# Editing a nanobody against a cupin domain-containing protein

The target was a cupin domain-containing protein from the Terrabacteria group.

Target sequence: MFPVGNPNVAYEKYFTGRTFLAPLTSGQSMGVANVTFIDGAHTFWHIHHGTCQILVAESGSGYVQIWGQEPVELIPGVVFTVPEGVKHWHGAAPGKMMQHLSIMQSNSEVSTEWLEPVDAKFFESLRK

Starting nanobody, numbered sequentially along the chain: EVQLVESGGGLVQAGGSLRLSCVASGIISSDSLMAWYRQPPGNERDWVATIIDSITRYADSVKGRFTVSRDNAKNTLYLQMNSLEPEDTATYYCWDEDRFIWGQGTLVTVSS

Backbone model:
Amino acid sequence: MFPVGNPNVAYEKYFTGRTFLAPLTSGQSMGVANVTFIDGAHTFWHIHHGTCQILVAESGSGYVQIWGQEPVELIPGVVFTVPEGVKHWHGAAPGKMMQHLSIMQSNSEVSTEWLEPVDAKFFESLRK
Amino acid sequence: EVQLVESGGGLVQAGGSLRLSCVASGIISSDSLMAWYRQPPGNERDWVATIIDSITRYADSVKGRFTVSRDNAKNTLYLQMNSLEPEDTATYYCWDEDRFIWGQGTLVTVSS
Repeated sequence: MFPVGNPNVAYEKYFTGRTFLAPLTSGQSMGVANVTFIDGAHTFWHIHHGTCQILVAESGSGYVQIWGQEPVELIPGVVFTVPEGVKHWHGAAPGKMMQHLSIMQSNSEVSTEWLEPVDAKFFESLRK
Repeated sequence: EVQLVESGGGLVQAGGSLRLSCVASGIISSDSLMAWYRQPPGNERDWVATIIDSITRYADSVKGRFTVSRDNAKNTLYLQMNSLEPEDTATYYCWDEDRFIWGQGTLVTVSS
């Protein structure tokens, strides 16, 4: 069980709903953090430059979606790789919580380009 | 290309103050998320404070005593620590969340 960490202040501006972030590594070339999404919380659409993002689903139920593709369900044990430079979003399913590890490169070439929110009607349609 | 270097640590008596600095060697915009963490001897790193743009947040244990700020012209992040307690003894690290880059740390020792 990984720690929940602290309120994810950086992403108050770029997330819908409440999330928590726990950095798990403290150096080296790879960054690993645990991210906890509460009650349907999810990211805006975004792009990671200079790194892919590996999502390792730990608990709960959520989604990751590459722009132009169908959402992929994130349930415990699912590992999904978002390729570098690819527009995507991820988070908890409506009414659910979700936790995943986020694994990305740790270096000065990495940046995140934040885009629009996920359409609320579309997101709600993912409710099972 | 971006390196973070903390400074300003040292030995201080309880009730005292210190100001820590974190100088970035590369370009860091005001929109970059910067944070202070601390690692007490023999423990894990604990979150202290975060700043993005003008938004700041603090751990409950330091709220009202510590202030995080940024001087964009100098590429420098600051942590003003007031009313220091022995429990504040730790190595303090600055962190760039977007790049997942840590500084090397600066030791703060608060004696009773």

All structures here were predicted, and every outcome rests on computation from them rather than on measurement.

## Trial 1: F100L

The binder's Phe100, in CDR3, packed against target Pro23, Thr25, Gly31, Val32 and Ser106 and made a backbone hydrogen bond to Ser106. With leucine there, predicted affinity was far lower. The complex could not be modelled confidently. Leucine is hydrophobic too, but probably could not cover this patch as a broad, flat ring did.

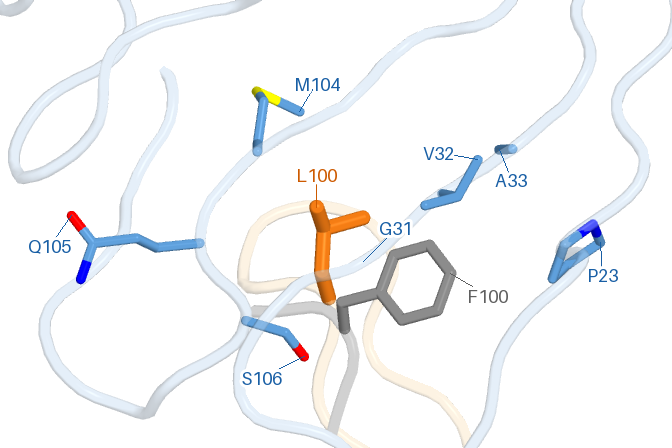
F100L beside target Pro23, Gly31, Val32 and Ser106, with the old side chain gray, the new one orange and target residues blue. Each close-up shows one of several predicted models, with close polar atoms joined by dashes; the text counts only contacts that most of the models share.

## Trial 2: R57L

In CDR2, binder Arg57 lay against target Val9 and formed a salt bridge with Glu12. Substituting leucine was expected to reduce affinity sharply, and no reliable pose emerged. Leucine cannot pair with a carboxylate, so loss of the salt bridge was a plausible cause.

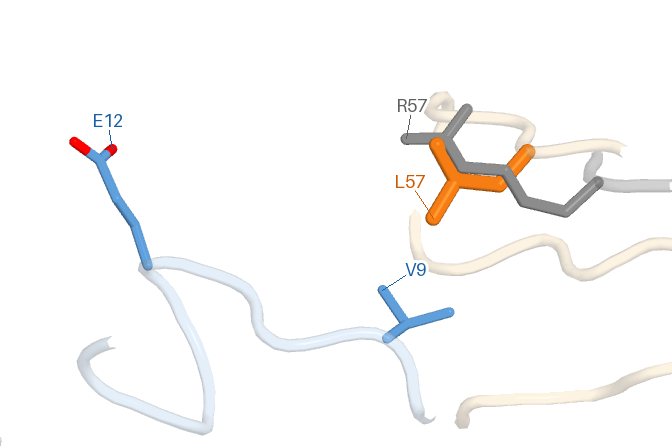
R57L with target Val9 and Glu12.

## Trial 3: I101R

Binder Ile101, in CDR3, rested on target Asn107 and Ser108. Arginine in its place gave much lower predicted affinity. The binder's placement became uncertain, perhaps because a long, charged side chain fitted poorly where a compact one had lain against the target loop.

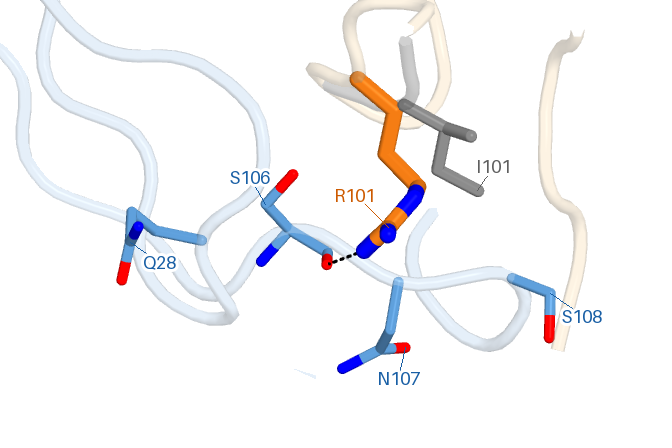
I101R near target Ser106, Asn107 and Ser108.

## Trial 4: T56I

The binder's Thr56, in CDR2, had no consistent contact with the target. The change to isoleucine was expected to enhance affinity, and this became the best design so far. Ile56 made no lasting contact either, so the contacts did not explain the gain.

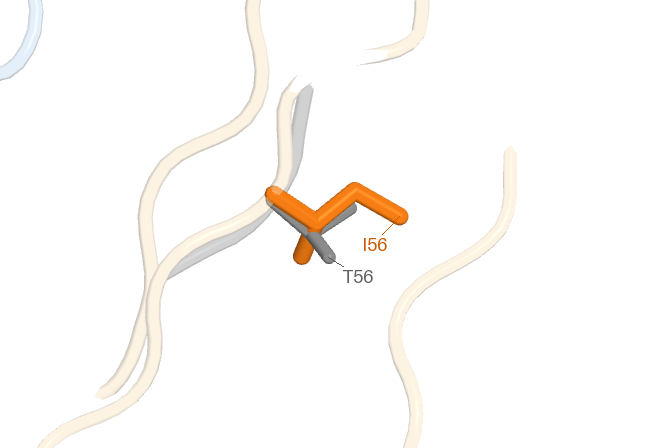
T56I, with no target residue close enough to draw.

## Trial 5: D53T

In the design now carrying T56I, binder Asp53 in CDR2 formed a salt bridge with target Lys13. Predicted affinity fell steeply with threonine at this position. The model offered no dependable pose, which suggested that the negative charge facing Lys13 helped hold CDR2 in place.

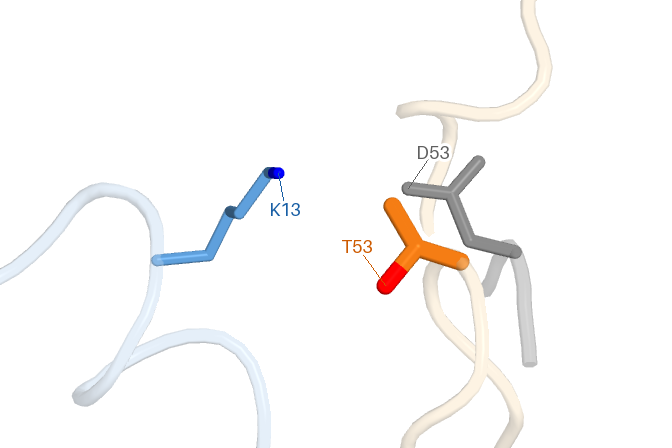
D53T with target Lys13.

## Trial 6: D53N

The same binder aspartate, paired with target Lys13, was changed to asparagine. This edit was expected to reduce affinity greatly, and the pose was again unresolved. Asparagine keeps nearly the same shape without the charge, which pointed to charge as the important property.

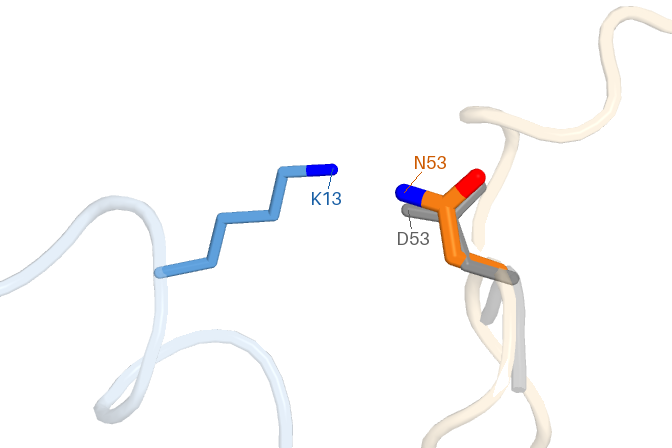
D53N beside target Lys13.

## Trial 7: F100Y

Binder Phe100, now touching target Pro23, Gly31, Val32, Ala33 and Ser106, was replaced by tyrosine. Predicted affinity was lower.

Tyr100 packed against target Gly31, Ala33, Met104 and Ser106, kept the backbone hydrogen bond to Ser106 and added a hydrogen bond to Ser102. However, it left Pro23 and Val32, while binder Trp95 lost target Leu21 and binder Ile101 lost target Ser108. Accommodating the hydroxyl seemed to shift the ring and its neighbours, costing more than the new bond returned.

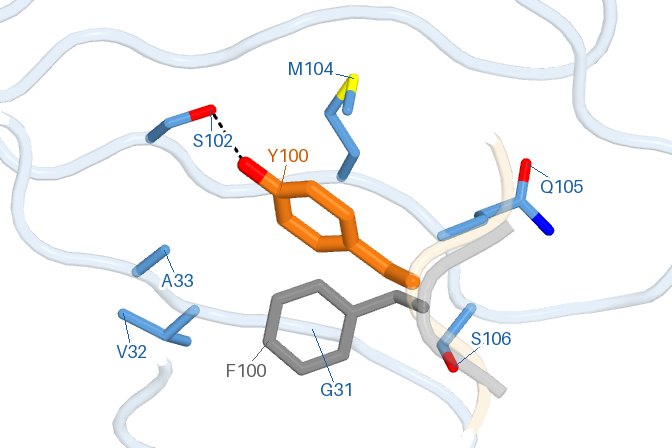
F100Y among target Gly31, Val32, Ala33, Ser102, Met104 and Ser106.

## Trial 8: F100N

Asparagine replaced binder Phe100 at the same patch around target Pro23, Gly31 and Val32. The result was far lower predicted affinity, with no trustworthy arrangement of the two chains. A small polar amide probably left much of this largely nonpolar surface uncovered.

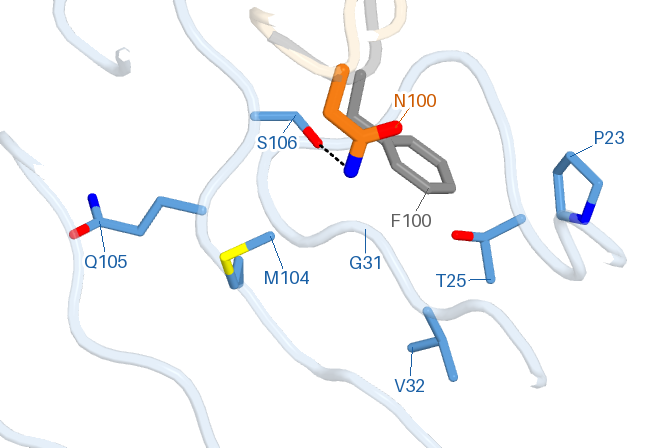
F100N near target Pro23, Thr25, Gly31, Val32 and Ser106.

## Trial 9: R57P

Binder Arg57, which touched target Val9 and paired with Glu12, became proline. A large reduction in affinity was expected, and the binder could not be placed with confidence. Like leucine, proline removed both the charge and the reach of arginine, and it may also have strained the backbone.

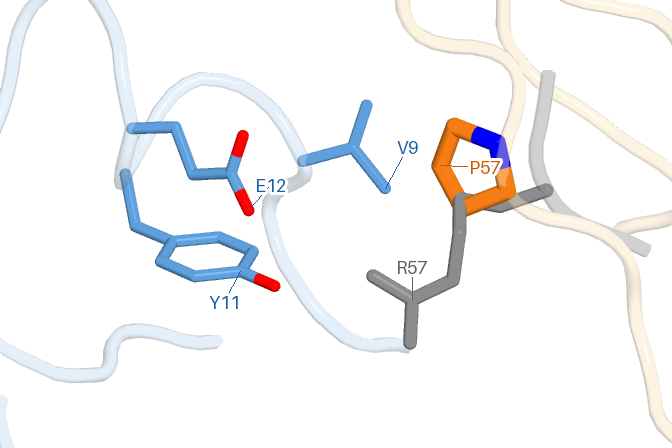
R57P with target Val9, Tyr11 and Glu12.

## Trial 10: S29I

The binder's Ser29, in CDR1, made no regular contact with the target. With isoleucine there, predicted affinity was higher, and S29I joined T56I in the best design so far.

Ile29 had no stable target contact of its own, but the surroundings shifted. Binder Ile27 settled against target Ser108, which binder Ile101 left. Binder Arg99 exchanged its hydrogen bonds to the backbone of target Asn107 and Ser108 for a backbone hydrogen bond to Ser106. The benefit may have come indirectly through loop positioning, although these mixed changes did not establish a cause.

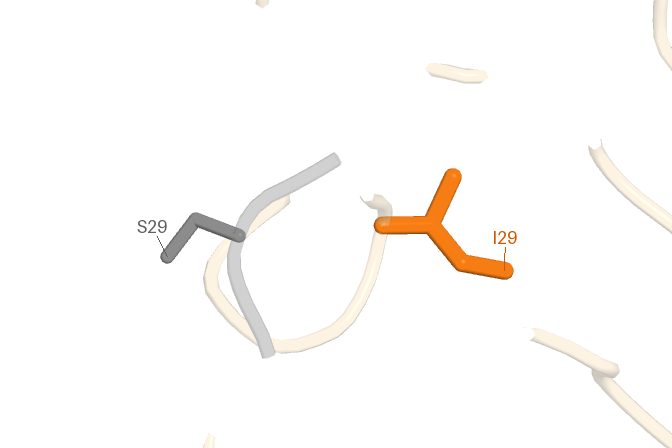
S29I, with the old binder laid onto the new pose and no target residue near enough to draw.

## Trial 11: F100D

Aspartate took the place of binder Phe100, whose ring lay against target Pro23, Thr25, Gly31, Val32 and Ser106. The edit was expected to reduce affinity severely. No convincing pose was found. Besides removing the ring, it would have put a charge on a patch with no opposite charge to compensate.

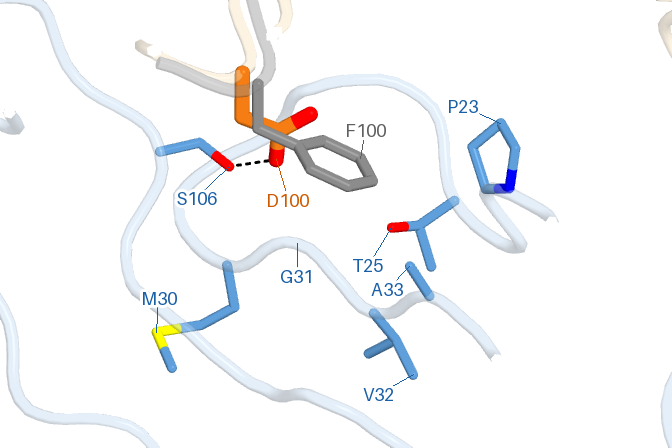
F100D near target Pro23, Thr25, Gly31, Val32 and Ser106.

## Trial 12: T50L

Binder Thr50, in CDR2, sat against target Val9. Leucine at this position left predicted affinity much lower and the docking uncertain. Although leucine might seem a natural partner for valine, the space may have suited only a shorter side chain.

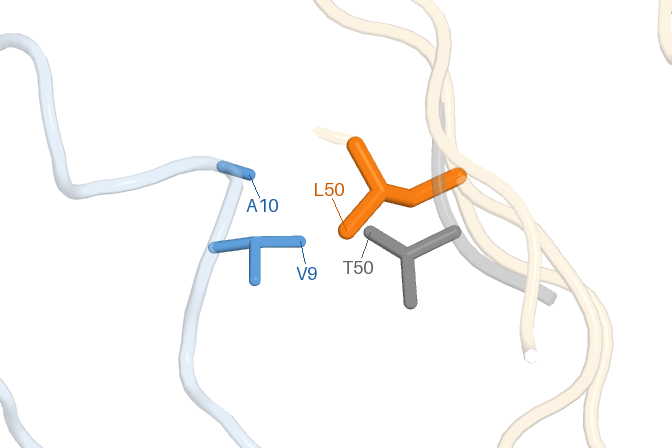
T50L with target Val9 and Ala10.

## Trial 13: E97V

In CDR3, binder Glu97 packed against target Leu21. Changing it to valine left predicted affinity about the same, and the edit was not kept.

Val97 touched target Tyr11 instead, as did binder Leu33. Binder Arg45 and Asp46 gained hydrogen bonds to target Ser26 and Asn6, respectively. Meanwhile, binder Val2, Thr50 and Ile52 lost their respective contacts with target Ser108, Val9 and Tyr14. The gains and losses appeared to cancel.

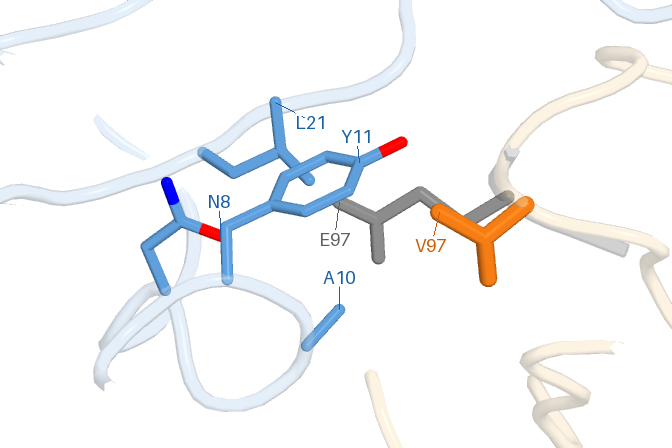
E97V among target Asn8, Ala10, Tyr11 and Leu21.

## Trial 14: E97Q

Binder Glu97, still resting on target Leu21, was next changed to glutamine. This was expected to enhance affinity, and the best design so far now carried T56I, S29I and E97Q.

Gln97 kept the Leu21 contact and added a hydrogen bond to target Asn8, while binder Ile55 gained contact with target Lys13. Glutamine has the reach of glutamate but ends in a neutral amide that can both donate and accept hydrogen bonds. That probably suited a position between a leucine and an asparagine.

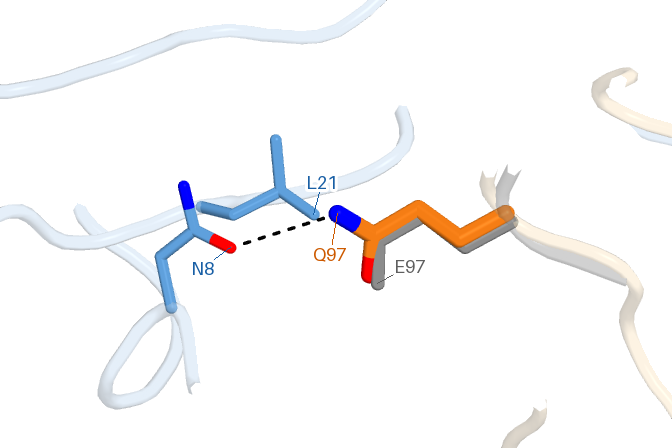
E97Q with target Asn8 and Leu21.

## Trial 15: R99L

The binder's Arg99, in CDR3, lay against target Ser108. Predicted affinity was far lower once leucine replaced it.

Leu99 only grazed target Ser106, Asn107 and Val110. Binder Ile27 also lost target Ser108, and binder Ile55 lost target Lys13. Arginine's length and polar tip probably suited this serine- and asparagine-rich loop better than a shorter hydrophobic group.

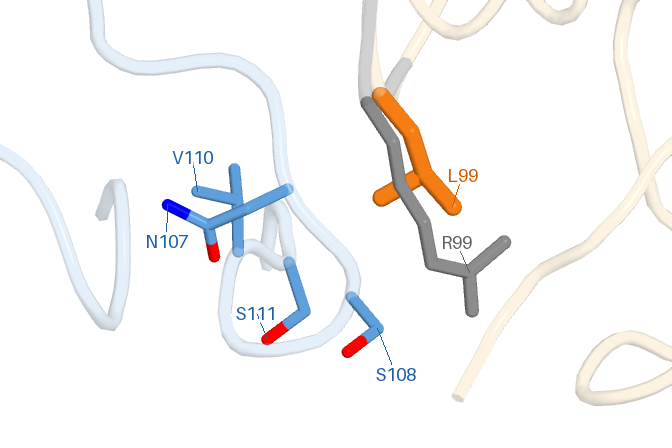
R99L near target Asn107, Ser108, Val110 and Ser111.

## Trial 16: F100N

Asparagine was tried again at binder Phe100, now with S29I and E97Q present and the ring covering target Pro23, Thr25, Gly31, Val32 and Ser106. The edit was expected to reduce affinity by a wide margin.

This time the contacts could be read. Asn100 engaged only target Ser106, through packing, the backbone hydrogen bond and one further hydrogen bond. Binder Arg45 gained a hydrogen bond to target Ser26, and binder Arg99 a backbone one to target Asn107, but binder Gln97 lost target Leu21. Extra hydrogen bonds apparently could not replace the ring's packing.

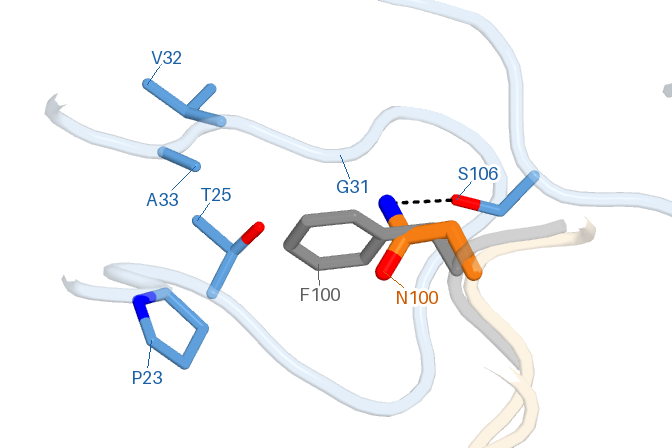
F100N beside target Pro23, Thr25, Gly31, Val32, Ala33 and Ser106.

## Trial 17: Q97S

Binder Gln97, which hydrogen-bonded to target Asn8 and packed against Leu21, was shortened to serine. Lower predicted affinity followed. Ser97 scarcely reached Leu21 and made no bond to Asn8, suggesting that polarity helped here only with enough length.

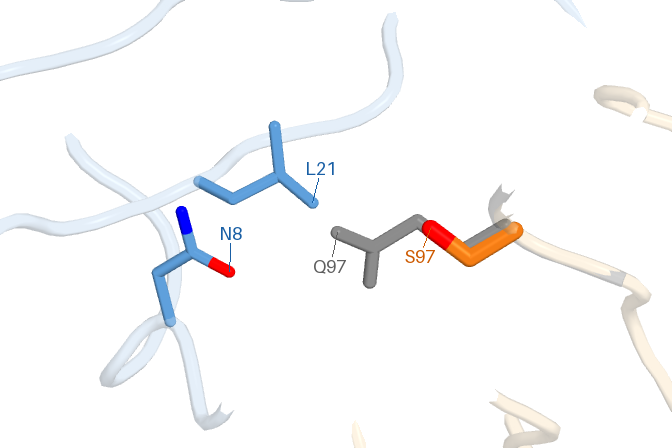
Q97S with target Asn8 and Leu21.

## Trial 18: I52E

In CDR2, binder Ile52 packed against target Lys13 and Tyr14. Glutamate here was expected to reduce affinity.

Glu52 formed a salt bridge with Lys13, but the Tyr14 contact went, as did binder Asp53's own bridge to Lys13. Binder Thr50 and Ile55 lost target Val9 and Glu12, respectively. New contacts joined binder Leu33 to target Tyr11, binder Arg45 to target Ser26 and binder Asp46 to target Asn6. The new acid seemed merely to take over an existing salt bridge at the expense of hydrophobic packing.

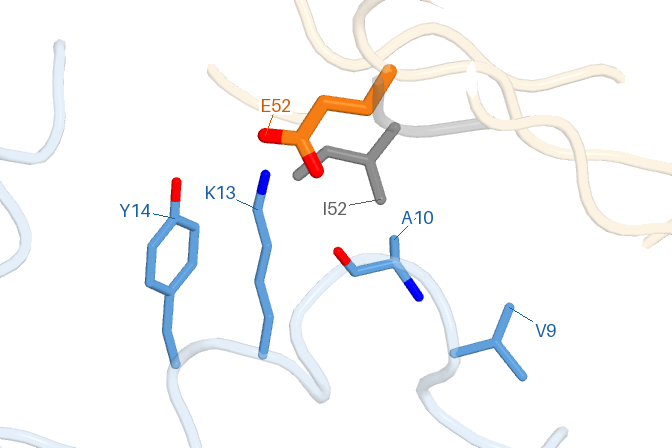
I52E among target Val9, Ala10, Lys13 and Tyr14.

## Trial 19: D53N

Binder Asp53, still paired with target Lys13, was changed to asparagine in the design carrying T56I, S29I and E97Q. Predicted affinity was lower.

Asn53 only brushed Lys13. Binder Leu33 gained target Tyr11 and binder Ile52 gained target Ala10, while binder Thr50 lost target Val9 and binder Ile55 lost target Glu12. The penalty was milder than in trial 6, but again suggested that a neutral amide could not stand in for the charge.

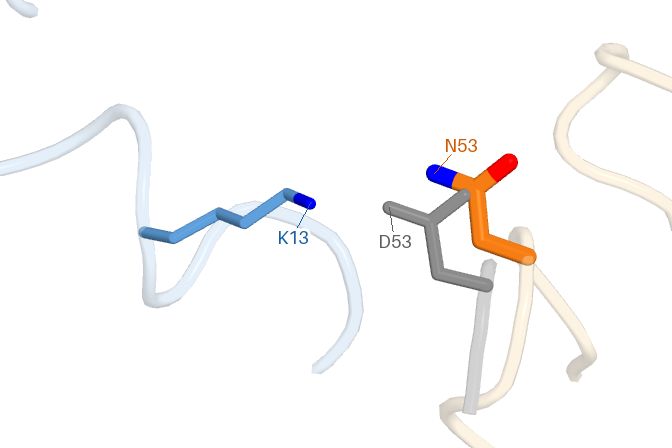
D53N with target Lys13.

## The final design

The best design overall came from trial 14 and carried S29I, T56I and E97Q. Its predicted affinity was far higher than that of the starting nanobody, and its interface was modelled with confidence.

Final sequence: EVQLVESGGGLVQAGGSLRLSCVASGIIISDSLMAWYRQPPGNERDWVATIIDSIIRYADSVKGRFTVSRDNAKNTLYLQMNSLEPEDTATYYCWDQDRFIWGQGTLVTVSS

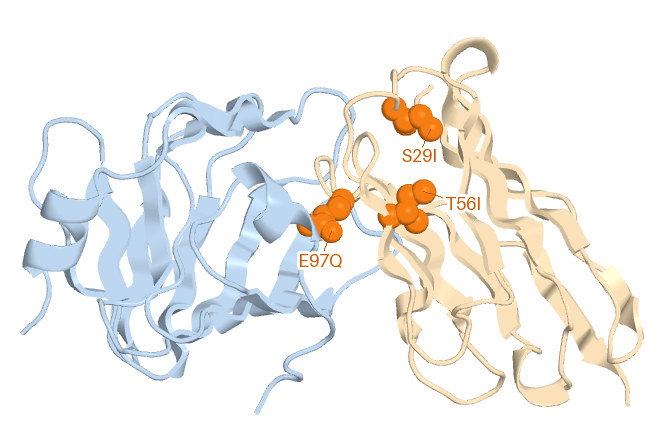
The whole final complex, with the target pale blue, the binder pale orange and the side chains that differ from the start as orange spheres.

## What this target wants from a binder

The predictions favored phenylalanine at binder position 100, covering target Pro23, Thr25, Gly31, Val32 and Ser106. Smaller, polar or charged replacements were very costly, and even tyrosine lowered predicted affinity. Nearby, they favored glutamine at binder position 97 to reach target Asn8 and Leu21. Along the target's Asn107–Ser108 loop, they preferred binder Arg99 to leucine and binder Ile101 to arginine. Binder Tyr37, Trp95 and Trp102 surrounded target Pro23, though none was varied.

Against the target helix from Val9 to Tyr14, the predictions favored complementary charges, with binder Arg57 facing Glu12 and binder Asp53 facing Lys13. They also favored a short side chain at binder Thr50 against Val9, and hydrophobic binder Ile52 against Lys13 and Tyr14. Isoleucines at binder positions 29 and 56 raised predicted affinity without steady target contacts, for reasons that remained unclear.

The changes to avoid, by these predictions, were removing either salt bridge, shortening binder position 97 to serine, lengthening position 50 to leucine, and giving up established packing for an extra hydrogen bond or a competing charge.